The target is a bacterial MnmC-like methyltransferase domain-containing protein.

Target sequence: MKRELVKTADGSTTIYLPEWNEHYHSSHGALQEAQHVFIKHGLNPKSGDYLTIFEMGFGTGLNALLTYFASEKRNQYIHYIGLEAFPPSAEEIEGMNYTSFTRDEEAVEVFKKMHQVEWNVAREISEHFVLEKVGKQIQELEMGKETIDLCYYDAFGPRVQPELWTPEIFQKIYDWLSPGGVLVTYCAKGQVKRDLKSVGFEVTSLPGPPGKREMTKAVKKLF

Starting minibinder sequence: MKYNLPDDLSVVEKHYLLRIFRIIERRAELIKEAEKQRKEGFEKIKNNATLDDKEKAYEFVEKFYQESKDKTSESVKEYVEKAIKILEAR

The predicted pose of the binder on its target:
Amino acid sequence: MKRELVKTADGSTTIYLPEWNEHYHSSHGALQEAQHVFIKHGLNPKSGDYLTIFEMGFGTGLNALLTYFASEKRNQYIHYIGLEAFPPSAEEIEGMNYTSFTRDEEAVEVFKKMHQVEWNVAREISEHFVLEKVGKQIQELEMGKETIDLCYYDAFGPRVQPELWTPEIFQKIYDWLSPGGVLVTYCAKGQVKRDLKSVGFEVTSLPGPPGKREMTKAVKKLF
Amino acid sequence: MKYNLPDDLSVVEKHYLLRIFRIIERRAELIKEAEKQRKEGFEKIKNNATLDDKEKAYEFVEKFYQESKDKTSESVKEYVEKAIKILEAR
């Protein structure tokens, strides 16, 4: 099965992996959310040829996979930093069923490679895409100020993990983002928006993915 | 490619240099934007017929500009040294 470029109702273009619809009904909903929140409203508005992306909550690597193909088509060089507090074991990686996510042979091979590379070291996925999986809690993570361009904030929600949705955490990410840098998240809770504003972000509520009214975009102003 | 990089760099090394160079470029853009905001701020103060204490307003604009410039210049120096280290290590 091949990857397809599809037009959304608003005229934007996204990547669709049709085989995901057959094998993973909840992953079809997660795929639509990732395409809308992280690709359409995160990656696609960025015009730079060289982007550093930080993901809070690497998870299955779905957002990294989507970014790989979206950036390839746009001739972007990506340094992707995926943070995961609980990295999967070698046995869990070996047991992962890649065909439950996609039947596209190239996408399966990229996805396997993303999970096979070492943790805590920057590794080549392709000439245009470097992956750095980081096995730490965000409280322990330190990065240089103003070194990332885009943040995908994809942790479990504030009801489940309230400690990840605090001004203290948002301040760290704000400091790491370059001026003009962007954070995108599916979460639209009012307290989260206020906390993002309190650390200096300019916050906008955007239309949400299918099934949700809103998502959040936070921008670090140039000054 | 905008930069002429040595042919013997690994992909990871290339990406680190491109990232550093983009950070330095953003710093230069910030200095230019700070100069623009300084100029615009001075014009707004000059043209404000009802502002009572223009001298304090000019001082604020100048202080903001100088702080932005100093912070940015120090950051550029740091990233230039990082790039030199990568190029020398090969």

All structures and outcomes here come from computation, not from experimental measurement.

## Trial 1: R27G

How would you characterise the effect of the binder substitution R27G on binding?

Result: Unfavourable; predicted binding suffers. In the starting design, R27 on helix 1 forms a salt bridge with target E146 and a hydrogen bond to its backbone. The glycine variant cannot be placed reliably on the target, perhaps because glycine offers E146 no side chain and also tends to loosen helices. The starting design remains the current lead.

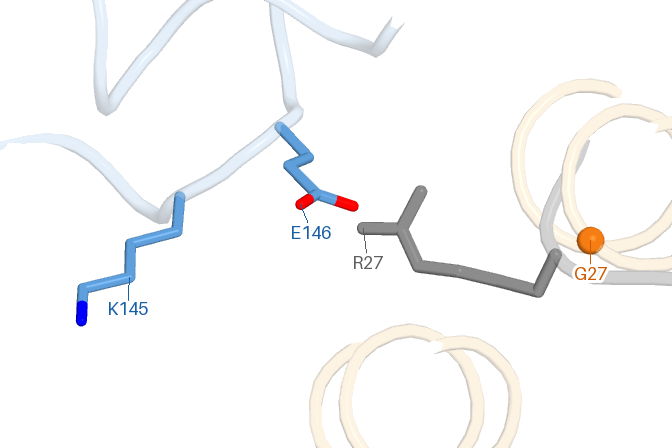
R27G is shown near target K145 and E146, with the old side chain gray, the new residue orange and the target's residues blue. The close-ups each come from a single predicted structure, whose polar contacts are dashed; the text counts only contacts that most of the models share.

## Trial 2: M1F

What consequence would you predict for target engagement with M1F?

Result: Probably weaker engagement. M1, in the binder's opening loop, rests against target Y77. With phenylalanine, no dependable binding arrangement emerges, so a rigid ring may fit here less easily than flexible methionine. M1 stays.

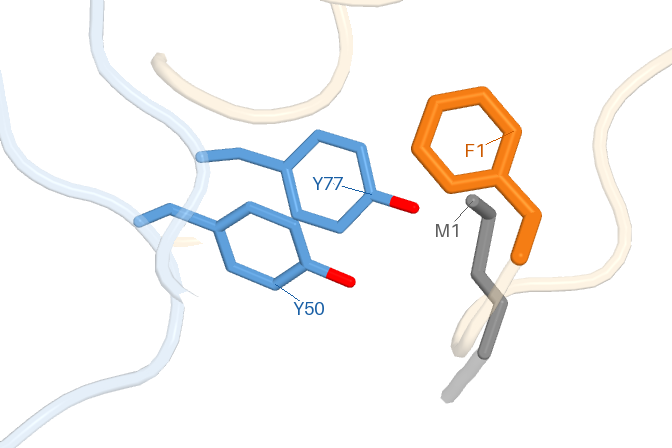
M1F is shown with target Y50 and Y77.

## Trial 3: R19E

Is R19E tolerated without loss of affinity?

Result: No, predicted affinity falls. R19 on binder helix 1 lies against target T52 and hydrogen-bonds to it. Glutamate shortens the side chain and reverses its charge, and the modelled complex becomes uncertain. This particular design may depend on the T52 contact, and R19 is retained.

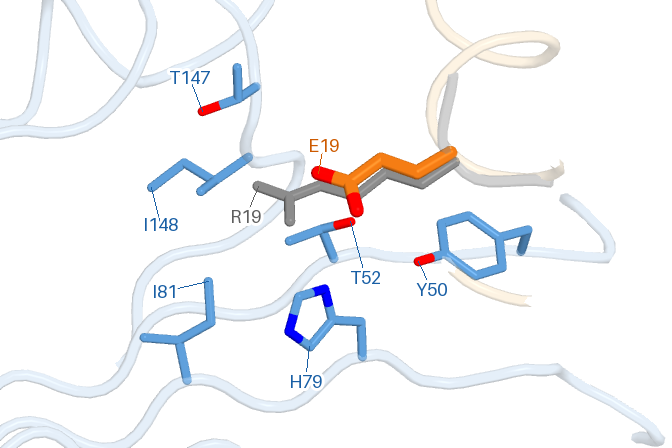
R19E is shown among target residues including T52, H79 and T147.

## Trial 4: H15Q

Does the H15Q variant bind the target less well than the current lead?

Result: Yes, it is predicted to bind far less well. H15 on binder helix 1 nestles among target Y77, H128, F129 and V130 and hydrogen-bonds to the backbone of E127. The variant has no convincing placement and is dropped. Glutamine can also form hydrogen bonds, but it lacks the flat ring that probably suits this largely aromatic site.

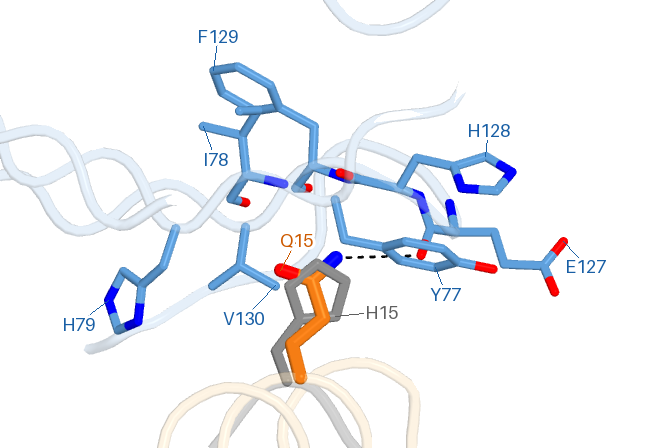
H15Q is shown with target residues including Y77, E127, H128, F129 and V130.

## Trial 5: S68A

Should S68A go into the affinity-maturation round?

Result: Yes; it seems to boost predicted binding. S68 on binder helix 2 has no consistent contact with the target, whereas alanine touches target F223. A small nonpolar side chain plausibly suits that ring, and alanine also favours helices. Although binder R26 loses its contact with target S178, this variant becomes the current lead.

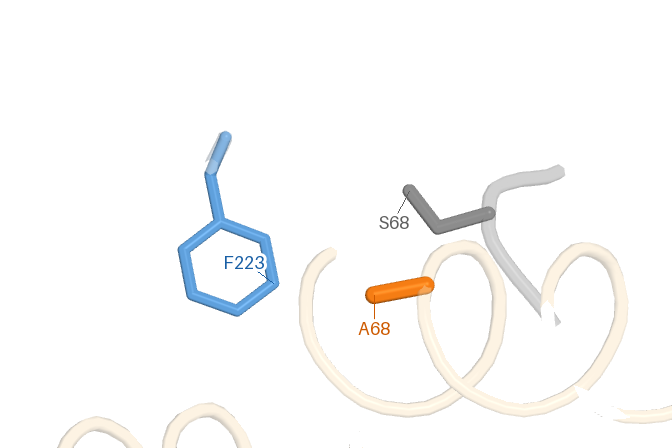
S68A is shown beside target F223.

## Trial 6: V11S

Is the V11S variant going to bind the target worse?

Result: Yes, far worse in the prediction. V11 on binder helix 1 sits against target E124 and E127, and with serine the binder's position is no longer well defined. Valine may cover the nonpolar stems of these glutamates in a way that smaller, polar serine cannot. V11 is kept.

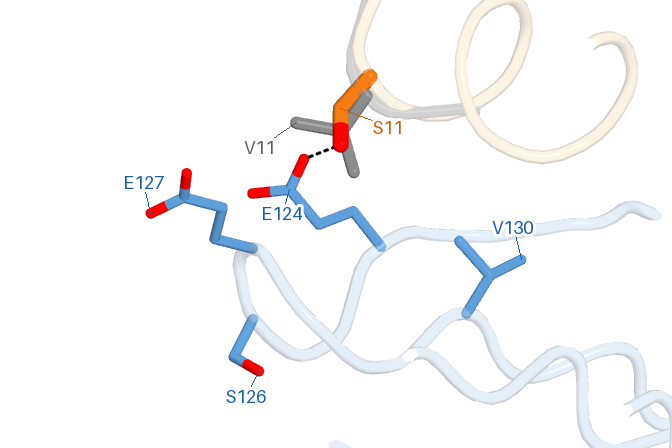
V11S is shown with target E124, S126, E127 and V130.

## Trial 7: R26Q

How would you characterise the effect of R26Q on binding?

Result: Favourable; computed binding improves. In the current lead, R26 on helix 1 hydrogen-bonds to the backbone of target P179. Glutamine bonds to target D149 instead, which suggests that a shorter, neutral polar side chain fits better beside these loops. R26Q is carried forward with S68A.

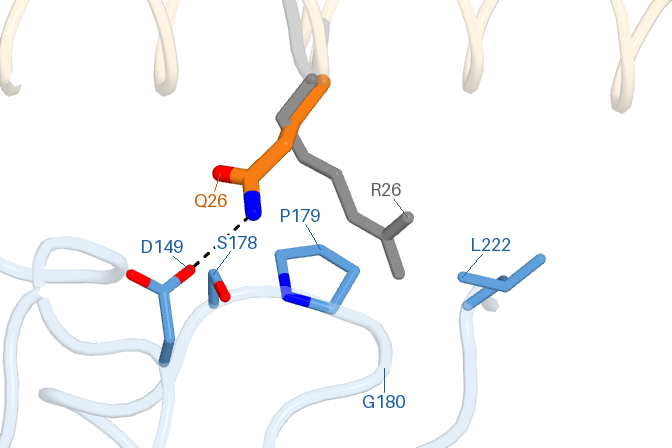
R26Q is shown with target residues including D149, S178 and P179.

## Trial 8: V11L

What do you predict V11L does to target engagement?

Result: Engagement is expected to be much weaker. Leucine still touches target E124 and E127, as valine does, but binder H15 loses a hydrogen bond to the backbone of target I78. The longer side chain may nudge this end of helix 1 out of position. The substitution is set aside.

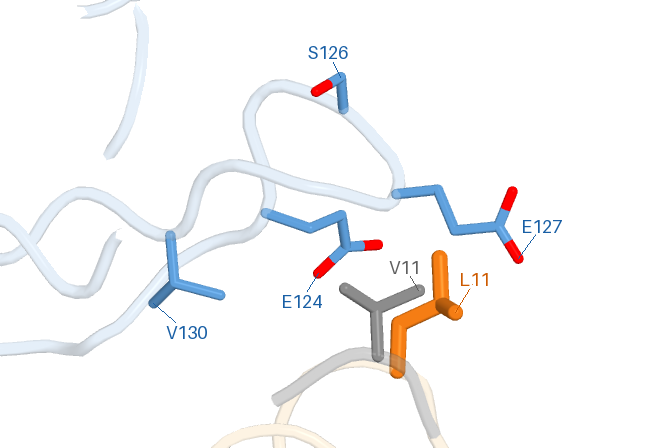
V11L is shown near target E124, S126, E127 and V130.

## Trial 9: K14Y

Can the binder tolerate K14Y without losing affinity?

Result: No, modelled affinity drops. K14 on binder helix 1 forms a salt bridge with target E127, while tyrosine leans on target Y77 instead. The aromatic contact apparently does not make up for the lost charge pairing, so K14 stays.

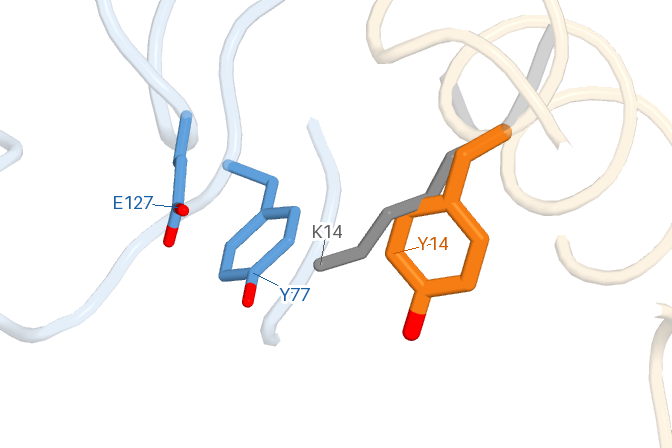
K14Y is shown with target Y77 and E127.

## Trial 10: L30I

Does the L30I variant bind less well than the current lead?

Result: Yes, less well according to the prediction. L30 on binder helix 1 contacts target P179 and L222. Isoleucine keeps P179 but exchanges L222 for F223. Both side chains are nonpolar and equal in size, so their branching probably makes the difference. L30 is retained.

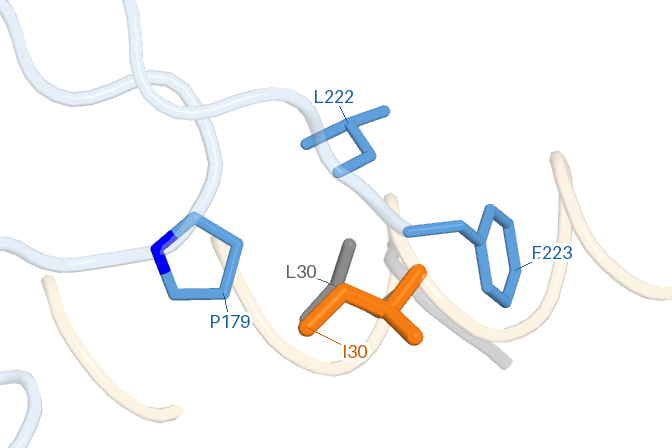
L30I is shown with target P179, L222 and F223.

## Trial 11: V76I

Does V76I belong in the affinity-maturation round?

Result: Yes; it appears to strengthen computed binding. Neither valine nor isoleucine at this position on binder helix 2 makes lasting contact with the target, so the contacts do not explain the gain. Better packing within the binder is one possibility. V76I joins S68A and R26Q in the current lead.

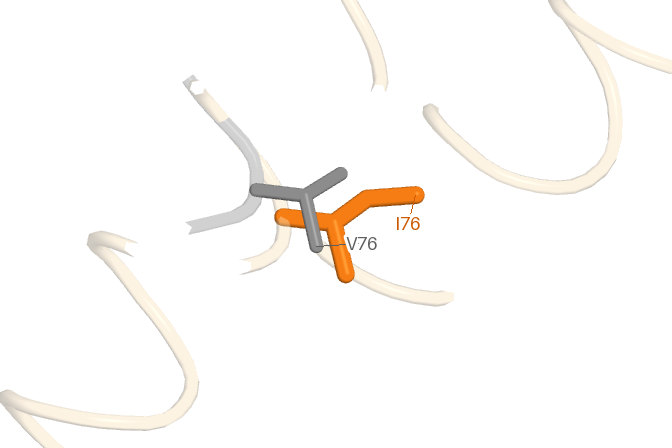
V76I is shown with no target residue close enough to be drawn.

## Trial 12: L30Y and F64Y

Is the variant with L30Y and F64Y going to bind worse?

Result: Yes, its predicted binding is worse. Binder L30 now touches target P179, L222 and F223, and tyrosine keeps only F223. On binder helix 2, F64 also meets target F223, a contact that Y64 fails to hold. Binder A68 loses F223 too, and binder K14 loses its salt bridge with target E127, although binder R27 gains a hydrogen bond to the backbone of target K145.

Larger, more polar side chains may fit this hydrophobic patch poorly, but neither substitution can be blamed alone. Both are dropped.

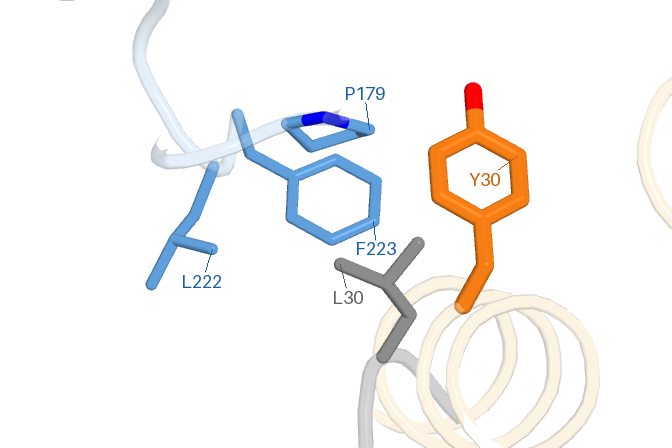
L30Y is shown beside target P179, L222 and F223.

## Trial 13: V12S and Q37S

How would you characterise the joint effect of V12S and Q37S on binding?

Result: Strongly unfavourable; modelled binding suffers greatly. Toward opposite ends of binder helix 1, V12 lies against target A122, R123 and V130, and Q37 against target F223. With both serines, no trustworthy complex is obtained. Shrinking these side chains may remove useful packing, though their effects cannot be separated. Neither is kept.

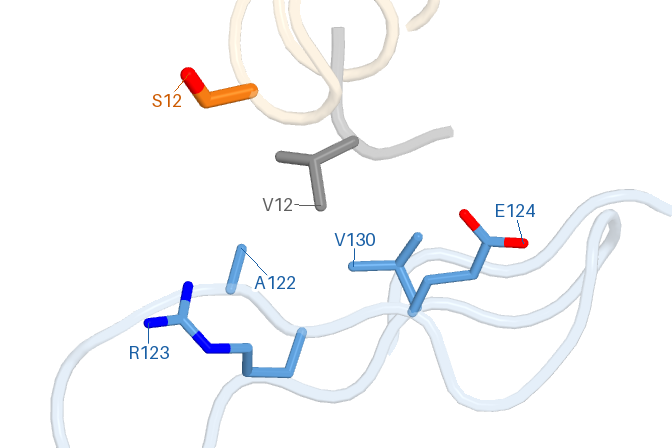
V12S is shown with target A122, R123, E124 and V130.

## Trial 14: R19Y and Q37A

What consequence for engagement would you predict from R19Y together with Q37A?

Result: Much weaker engagement is predicted. In the current lead, R19 hydrogen-bonds to target T52 and T147, and Q37 touches target F223. The variant's placement is too uncertain to describe new contacts. A bulky ring at 19, lost packing at 37 or both could be responsible, and the current lead is unchanged.

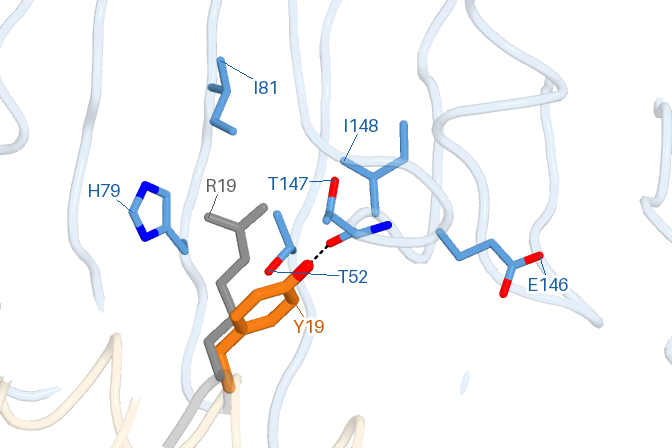
R19Y is shown among target residues including T52, H79 and T147.

## Trial 15: V11N and L18M

Are V11N and L18M tolerated together without loss of affinity?

Result: No, computed affinity declines. Asparagine keeps valine's contacts with target E124 and E127 and adds hydrogen bonds to the backbone of target S126 and E127. Further along binder helix 1, methionine touches target Y50 and Y77 just as leucine does.

The losses lie nearby: binder V12 parts from target V130, binder K14 loses its salt bridge with target E127, and binder H15 loses its bond to the backbone of target I78. These losses may outweigh the new bonds, though either substitution could cause them. The pair is set aside.

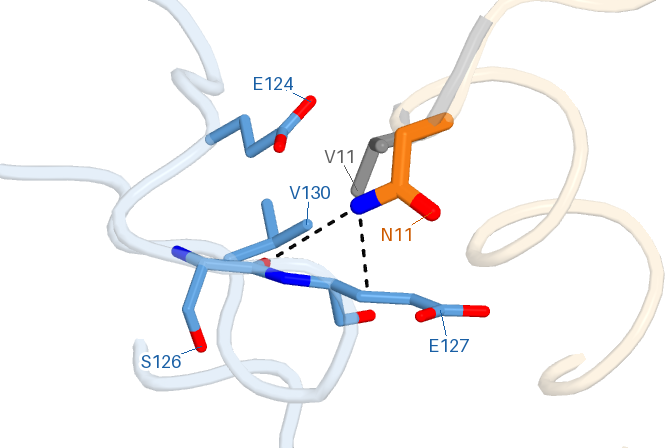
V11N is shown with target E124, S126, E127 and V130.

## Trial 16: R19E

With S68A, R26Q and V76I in place, does the R19E variant bind less well than the current lead?

Result: No, it is predicted to bind about as well. Glutamate gives up arginine's hydrogen bonds to target T52 and T147 and bonds to target H79, while binder Y16 loses its contact with H79. The same substitution is harmful in trial 3, so its cost seems to depend on the rest of the binder. With no clear gain, R19 stays.

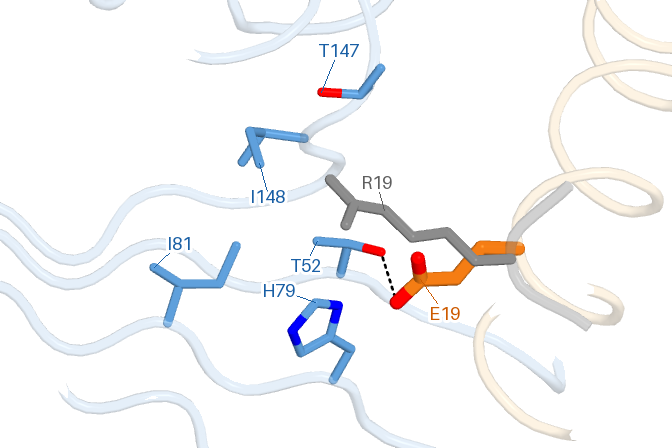
R19E is shown with target T52, H79, I81, T147 and I148.

## Trial 17: R22N and T72Y

Should R22N and T72Y go into the affinity-maturation round together?

Result: Yes; the pair seems to boost modelled binding. On binder helix 1, asparagine preserves arginine's contact with target Y50 and the hydrogen bond to its backbone, but gives up the packing and salt bridge with target D149. On helix 2, T72 has no regular target partner, whereas tyrosine hydrogen-bonds to target E146. Binder R27 loses its salt bridge with that glutamate.

Tyrosine's longer reach may help, but the credit cannot be divided between the substitutions. Both are carried forward.

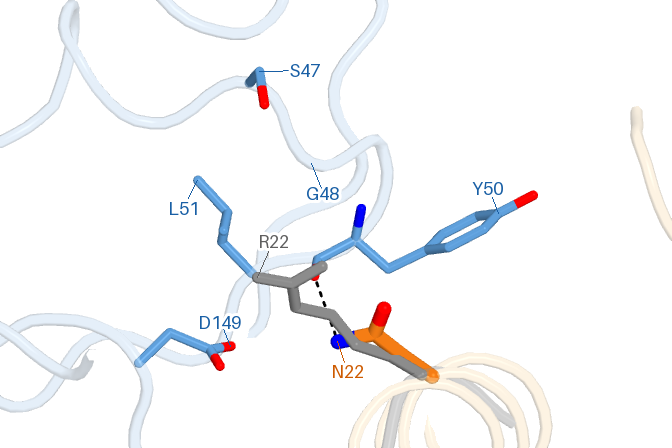
R22N is shown with target residues including Y50 and D149.

## The overall best design

The best design of the series carries R22N, R26Q, S68A, T72Y and V76I. It is predicted to bind far better than the starting design, and its interface is modelled with confidence.

Final sequence: MKYNLPDDLSVVEKHYLLRIFNIIEQRAELIKEAEKQRKEGFEKIKNNATLDDKEKAYEFVEKFYQEAKDKYSESIKEYVEKAIKILEAR

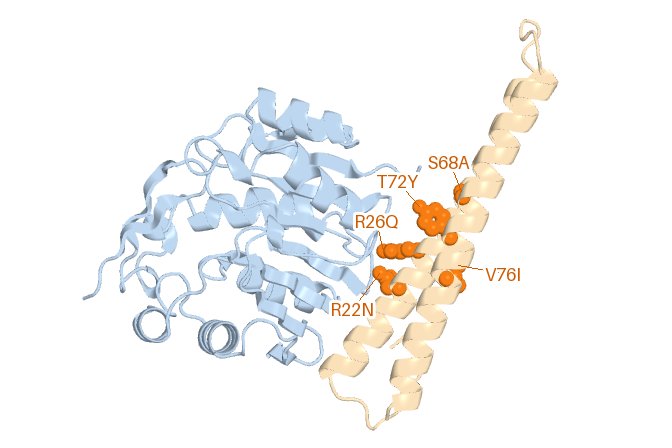
The whole final complex is shown with the target pale blue, the binder pale orange and the side chains that differ from the start as orange spheres.

## What this target wants from a binder

The predictions favour an interface carried mainly by binder helix 1. Near its start, they favour histidine at 15 among the target's aromatic residues, and compact valine at 11 against target E124 and E127. Lysine is preferred to tyrosine at 14. Binder V12 and L18 supply nonpolar packing, though neither is tested alone.

In the middle, the predictions favour polar side chains that form hydrogen bonds: glutamine at 26 for target D149, and arginine at 27 for the backbone of target E146. Binder N22 and Y72 are favoured as a pair, reaching target Y50 and E146 respectively. Arginine is the safer choice at 19, although glutamate matches it in one setting.

At the far end, the target's hydrophobic patch of P179, L222 and F223 appears to suit leucine at binder position 30, with F64 and Q37 also covering F223. Alanine is preferred to serine at 68, even though its F223 contact does not persist in the final model.

The predictions argue against serine or leucine at 11, glutamine at 15, glycine at 27, isoleucine at 30 and phenylalanine at 1. They also disfavour the pairs L30Y with F64Y, V12S with Q37S, R19Y with Q37A, and V11N with L18M, the last despite its added hydrogen bonds.